# Nanobody variants against the ribosomal processing cysteine protease Prp

The target is the ribosomal processing cysteine protease Prp from a Clostridiaceae bacterium.

Target sequence: MIKARFCFDEKQRVNDFHLTGHANFSTIGKDIYCSAISAIAQTVIGTLTEFLKPGKEFIYTLNSGEIECQILNYHELSKEKQIRAESLMLSAYIGLKQIEMIEGQKYLSVLKEEEYS

Starting nanobody, numbered sequentially along the chain: EVQLLESGGGLVQAGDSLRLSCAASGRTSRIKAMGWFRQAPGKEREFVAAIKKYDGSTYYADSVKGRFTISRDNAKNTVYLQMNSLKPEDTAIYYCAAVLLSNPDVLQSVGGVAYWGQGTQVTVSS

All structures and binding effects described here are computed, not measured.

## 1. S to V at position 102

In the starting nanobody, S102 of CDR3 hydrogen bonds to target E68 through both its backbone and its side chain. With valine in its place, predicted binding is weaker.

The model cannot place this variant reliably. Valine has no hydroxyl to offer the carboxylate, which probably accounts for the loss. The starting design remains the parent.

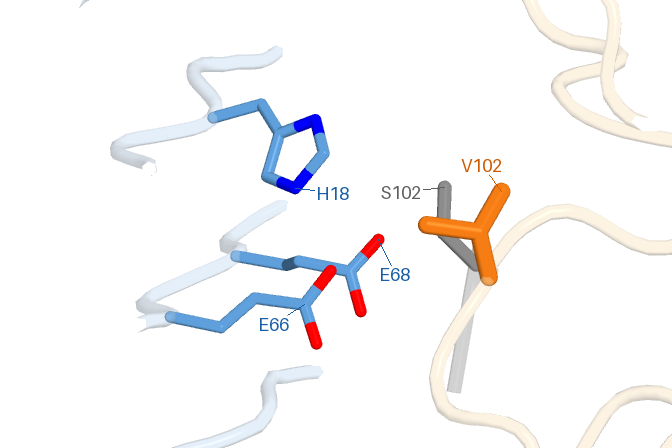
S to V at position 102, with the old side chain in gray, the new one in orange, and target H18, E66 and E68 in blue. Throughout, dashed lines are the polar contacts of just the one model drawn; the text counts only contacts that most of the models share.

## 2. L to Y at position 101

The mutation puts tyrosine in place of CDR3 residue L101, which rests against target I59, Y60 and E68. By the model, the variant is far less likely to bind.

No dependable bound structure emerges. A longer, rigid ring with a polar tip may not fit the surface that leucine covers, and L101 stays.

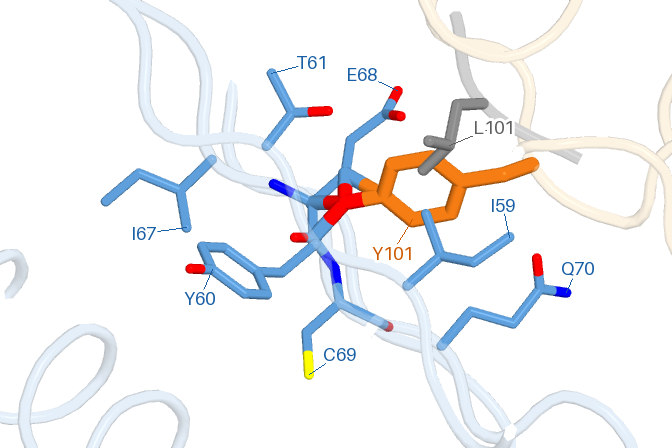
L to Y at position 101, with target residues including I59, Y60, E68 and Q70.

## 3. K to G at position 32

K32 in CDR1 forms a salt bridge with target D16, and glycine removes its side chain altogether. The change is expected to reduce affinity sharply.

How the variant sits on the target is uncertain. The missing charge pair is the likely cause, though glycine may also loosen the loop. The parent keeps K32.

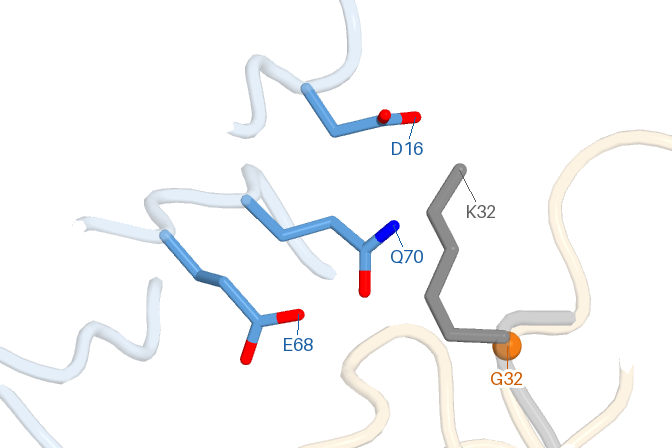
K to G at position 32, beside target D16, E68 and Q70.

## 4. N to L at position 103

Leucine replaces N103, a CDR3 residue lying against target T61. Predicted binding is greatly reduced.

The modelled complex is too uncertain to supply contacts. The two side chains are broadly similar in shape, so the result suggests that the polar amide matters here. N103 is retained.

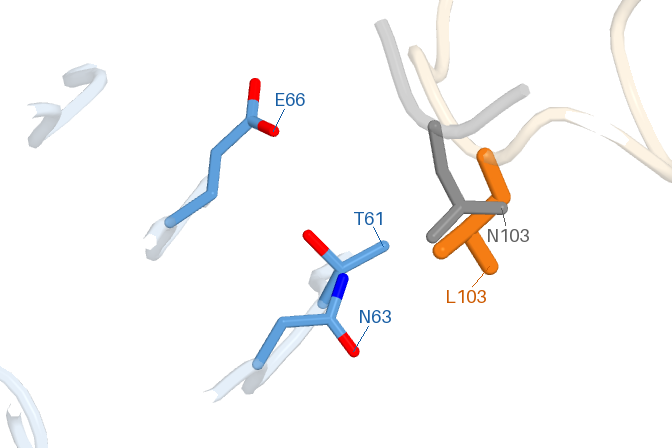
N to L at position 103, near target T61, N63 and E66.

## 5. V to F at position 99

V99, at the start of CDR3, makes no lasting contact with the target. When it becomes phenylalanine, predicted binding is stronger, and this variant is the new parent.

F99 has no steady target partner either, so contacts do not explain the gain. The ring might support the loop's shape from within the nanobody.

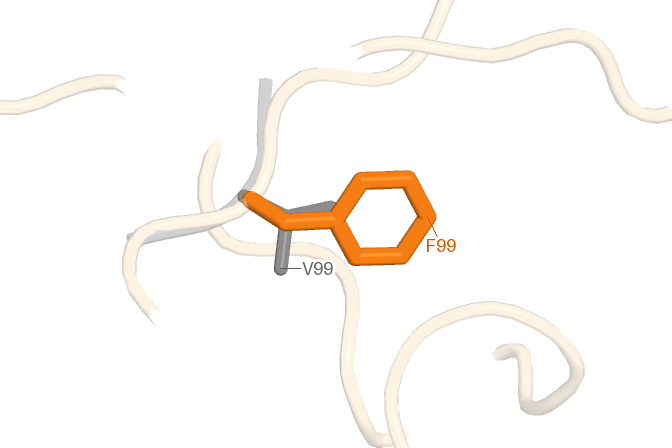
V to F at position 99, with no target residue close enough to draw.

## 6. Y to F at position 54

Y54 in CDR2 lies against target R5 and E113 and hydrogen bonds to E113. Phenylalanine removes only its hydroxyl. This mutation is expected to reduce affinity.

F54 still contacts both residues, but the hydrogen bond is gone. The hydroxyl therefore appears to add something beyond the ring's packing, and Y54 stays.

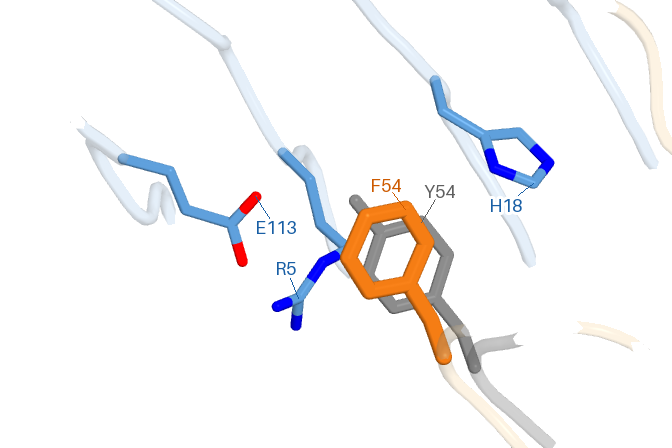
Y to F at position 54, with target R5, H18 and E113.

## 7. R to E at position 30

Glutamate reverses the charge of CDR1 residue R30, which hydrogen bonds to target Q70 and to the backbone of target L72, and also leans on L72. Predicted binding is much weaker.

The variant has no convincing docked position. Arginine can donate hydrogen bonds to carbonyl oxygens and a carboxylate cannot, so the site probably needs a donor. The mutation is dropped.

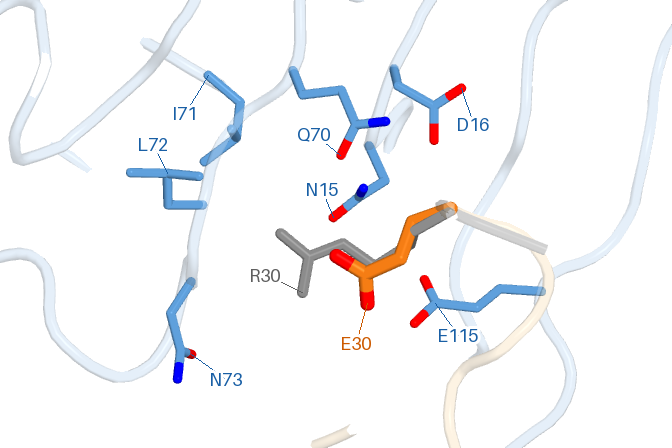
R to E at position 30, overlaid on the parent's pose, near target N15, Q70, I71 and L72.

## 8. S to F at position 29

S29 in CDR1 touches only target E115. Exchanging it for phenylalanine is expected to enhance affinity.

F29 keeps that contact and also reaches target C7, D9 and N15, while the nanobody's R30 stops leaning on target L72. The broad ring likely covers enough surface to outweigh that loss. The parent now carries F29 and F99.

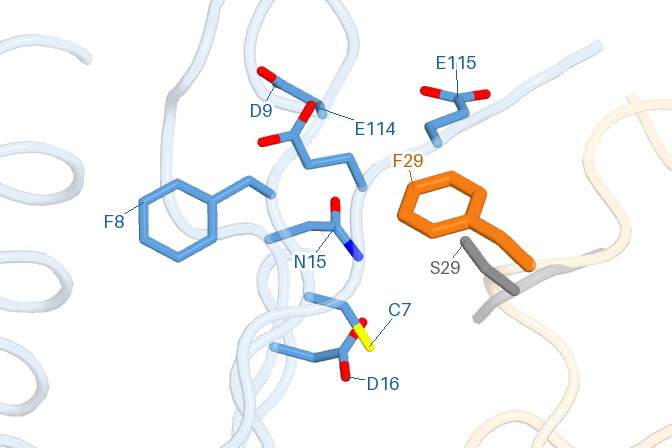
S to F at position 29, with target residues including C7, D9, N15 and E115.

## 9. Y to Q at position 54

Glutamine replaces the nanobody's Y54, which still contacts target R5 and E113 and hydrogen bonds to the latter. The model makes this variant much less likely to bind.

Its placement on the target is unresolved. Glutamine can donate a hydrogen bond, but a flexible amide is apparently no substitute for a flat ring. The parent is unchanged.

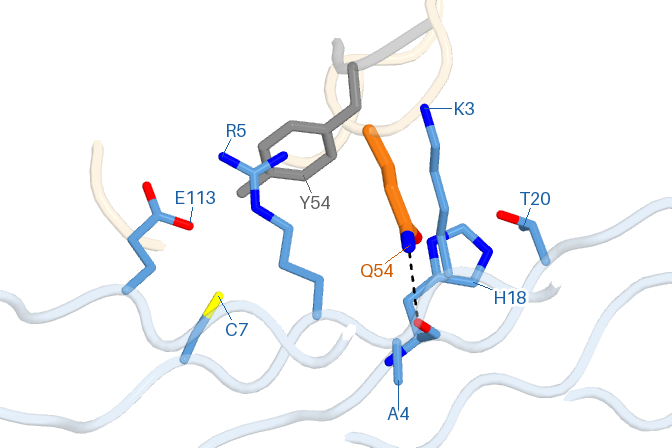
Y to Q at position 54, with target residues including R5, H18 and E113.

## 10. Y to V at position 54

Here the CDR2 tyrosine that lies against target R5 and E113 becomes a short, branched valine. Predicted binding is greatly reduced.

The model settles on no trustworthy arrangement. Valine lacks both the ring's reach and the hydroxyl, suggesting that hydrophobic character alone is insufficient. Y54 is kept.

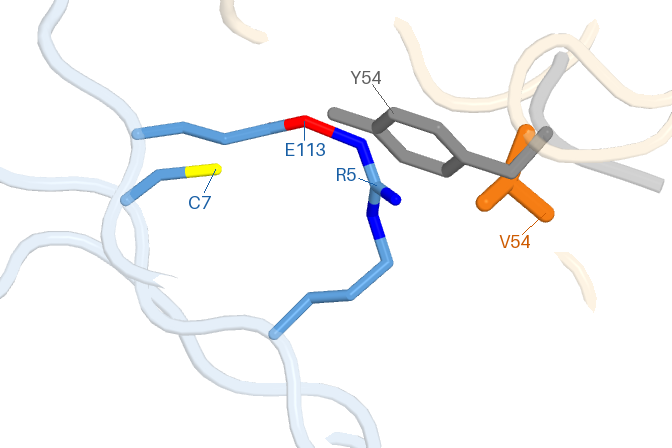
Y to V at position 54, beside target R5, C7 and E113.

## 11. N to H at position 103

In the current parent, CDR3 residue N103 touches target T61, and its backbone hydrogen bonds to target E68. With histidine here, predicted binding is weaker.

H103 preserves both interactions and also touches and hydrogen bonds to target N63, so the contacts do not account for the decline. The site may prefer a compact polar group, which would also fit the larger loss with leucine. N103 stays.

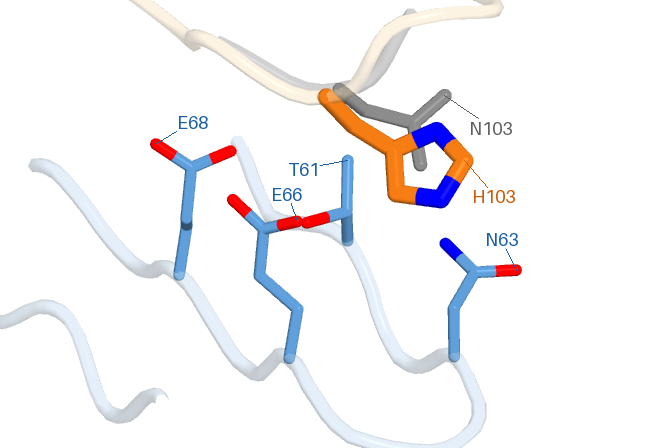
N to H at position 103, with target T61, N63, E66 and E68.

## 12. R to K at position 30

Lysine keeps the positive charge of the nanobody's R30, which at this point hydrogen bonds to target Q70 and the backbone of target L72. Predicted binding is greatly improved.

K30 retains those bonds and adds others to target N15, to the backbone of target I71, and from its own backbone to Q70. Arginine made the latter two in the starting design, so they are regained. The compact ammonium group probably fits this cluster of acceptors better than a wide guanidinium. K30 joins F29 and F99 in the parent.

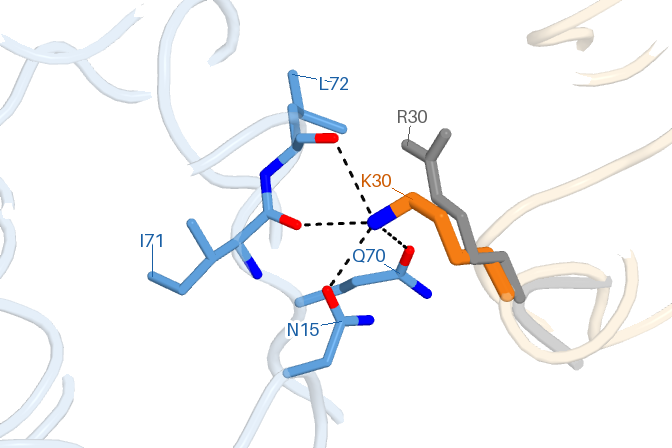
R to K at position 30, among target N15, Q70, I71 and L72.

## 13. K to D at position 32

Aspartate replaces CDR1 residue K32, which lies against target D16 and forms a salt bridge with it. A large drop in affinity is expected.

No reliable complex is predicted. In the parent's pose, the mutation would put one acid near another. Together with the glycine variant, this points to a need for positive charge, and K32 is retained.

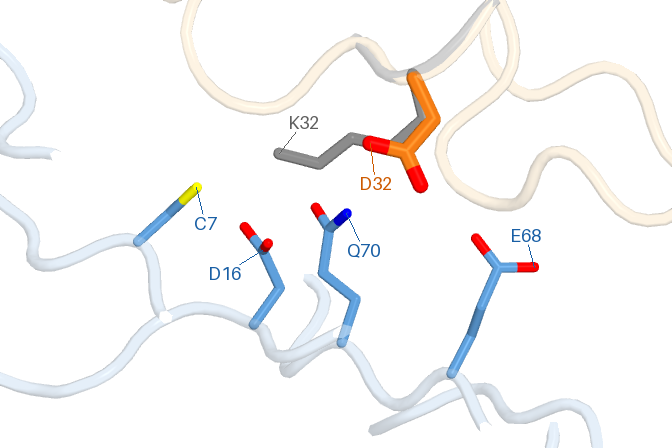
K to D at position 32, overlaid on the parent's pose, with target C7, D16, E68 and Q70.

## 14. Y to N at position 54

The nanobody's Y54, with its ring against target R5 and E113 and its hydrogen bond to E113, becomes asparagine. Predicted binding is far weaker.

N54 only grazes R5 and no longer engages E113. Every non-aromatic replacement tried here has cost more than phenylalanine did, which suggests that the ring is central and the hydroxyl adds to it. Tyrosine remains.

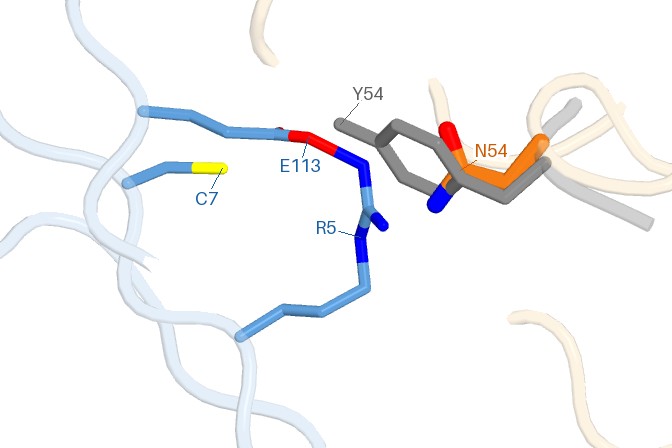
Y to N at position 54, near target R5, C7 and E113.

## 15. P to N at position 104

P104 in CDR3 makes only glancing contact with target E66. After mutation to asparagine, predicted binding is essentially unchanged.

N104 finds no consistent partner on the target. The position seems peripheral, and the parent keeps its proline.

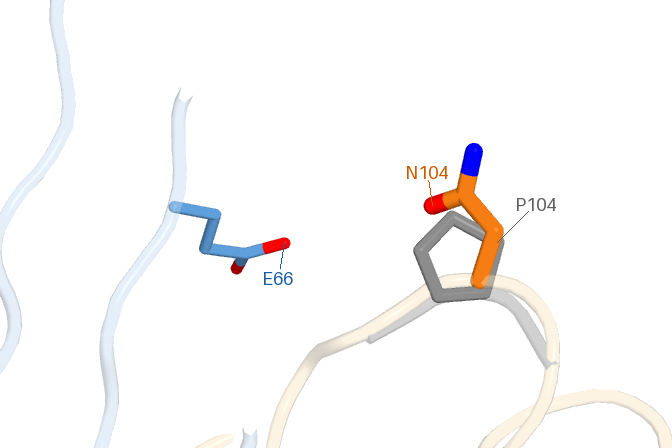
P to N at position 104, beside target E66.

## 16. F to L at position 29

Leucine takes the place of CDR1 residue F29, which now covers target D9, N15 and E115. According to the model, the variant is far less likely to bind.

L29 shifts to target E113, E114 and E115, leaving D9 and N15. In CDR3, N103 also loses a hydrogen bond to target E66 that the parent has. The flat ring may hold CDR1 in a position that leucine cannot, with effects across the interface. F29 stays.

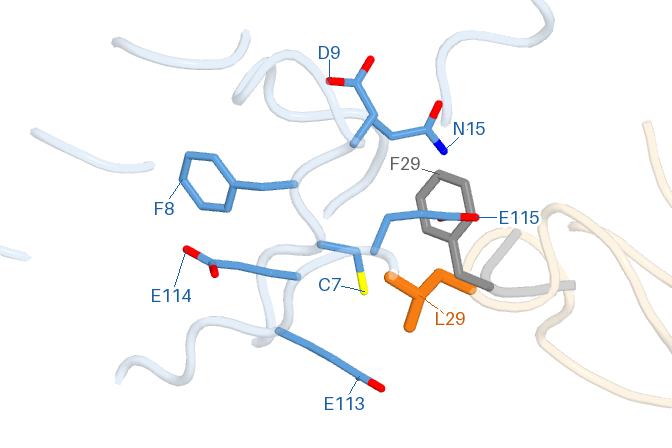
F to L at position 29, with target residues including D9, N15, E113, E114 and E115.

## The best design and what the predictions favor

The best design is variant 12, which combines S to F at position 29, R to K at position 30 and V to F at position 99. Its predicted binding is much stronger than that of the starting nanobody, and its interface is modelled with confidence.

Final sequence: EVQLLESGGGLVQAGDSLRLSCAASGRTFKIKAMGWFRQAPGKEREFVAAIKKYDGSTYYADSVKGRFTISRDNAKNTVYLQMNSLKPEDTAIYYCAAFLLSNPDVLQSVGGVAYWGQGTQVTVSS

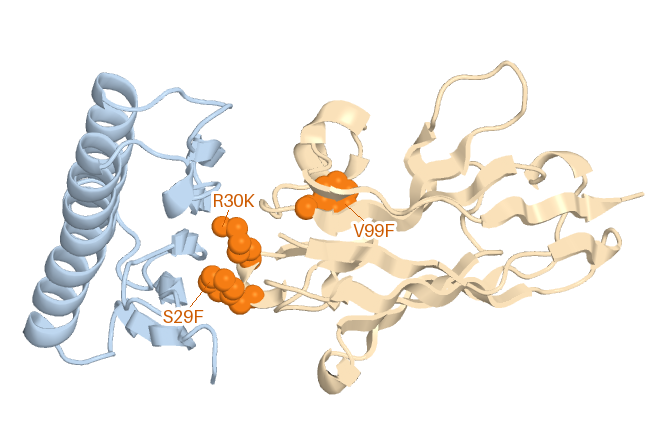
The whole final complex, with the target in pale blue, the nanobody in pale orange, and side chains that differ from the start as orange spheres.

The site on Prp is an acid-rich surface of strands and adjoining loops. In CDR1, the predictions favor an aromatic ring at position 29 over target D9, N15 and E115. They favor lysine at 30, donating hydrogen bonds to target N15, Q70 and the I71 and L72 backbone, and a positive charge at 32 opposite target D16. In CDR2, they favor tyrosine at 54, whose ring and hydroxyl together engage target R5 and E113.

In CDR3, the preferred residues are leucine at 101 against target I59 and Y60, serine at 102 bonded to target E68, and asparagine at 103 beside target T61 and E66. Phenylalanine at 99 helps without steady target contact, while 104 tolerates asparagine. The nanobody's R27 pairs with target E115, its L100 contacts target Q70, and its E1 sits near the like-charged target E76, but no variant tests these positions.

The predictions argue against acidic residues at nanobody positions 30 and 32, removing the side chain at 32, and giving up the rings at 29 and 54. They also disfavor a bulky ring at 101, and hydrophobic or larger replacements for the small polar residues at 102 and 103.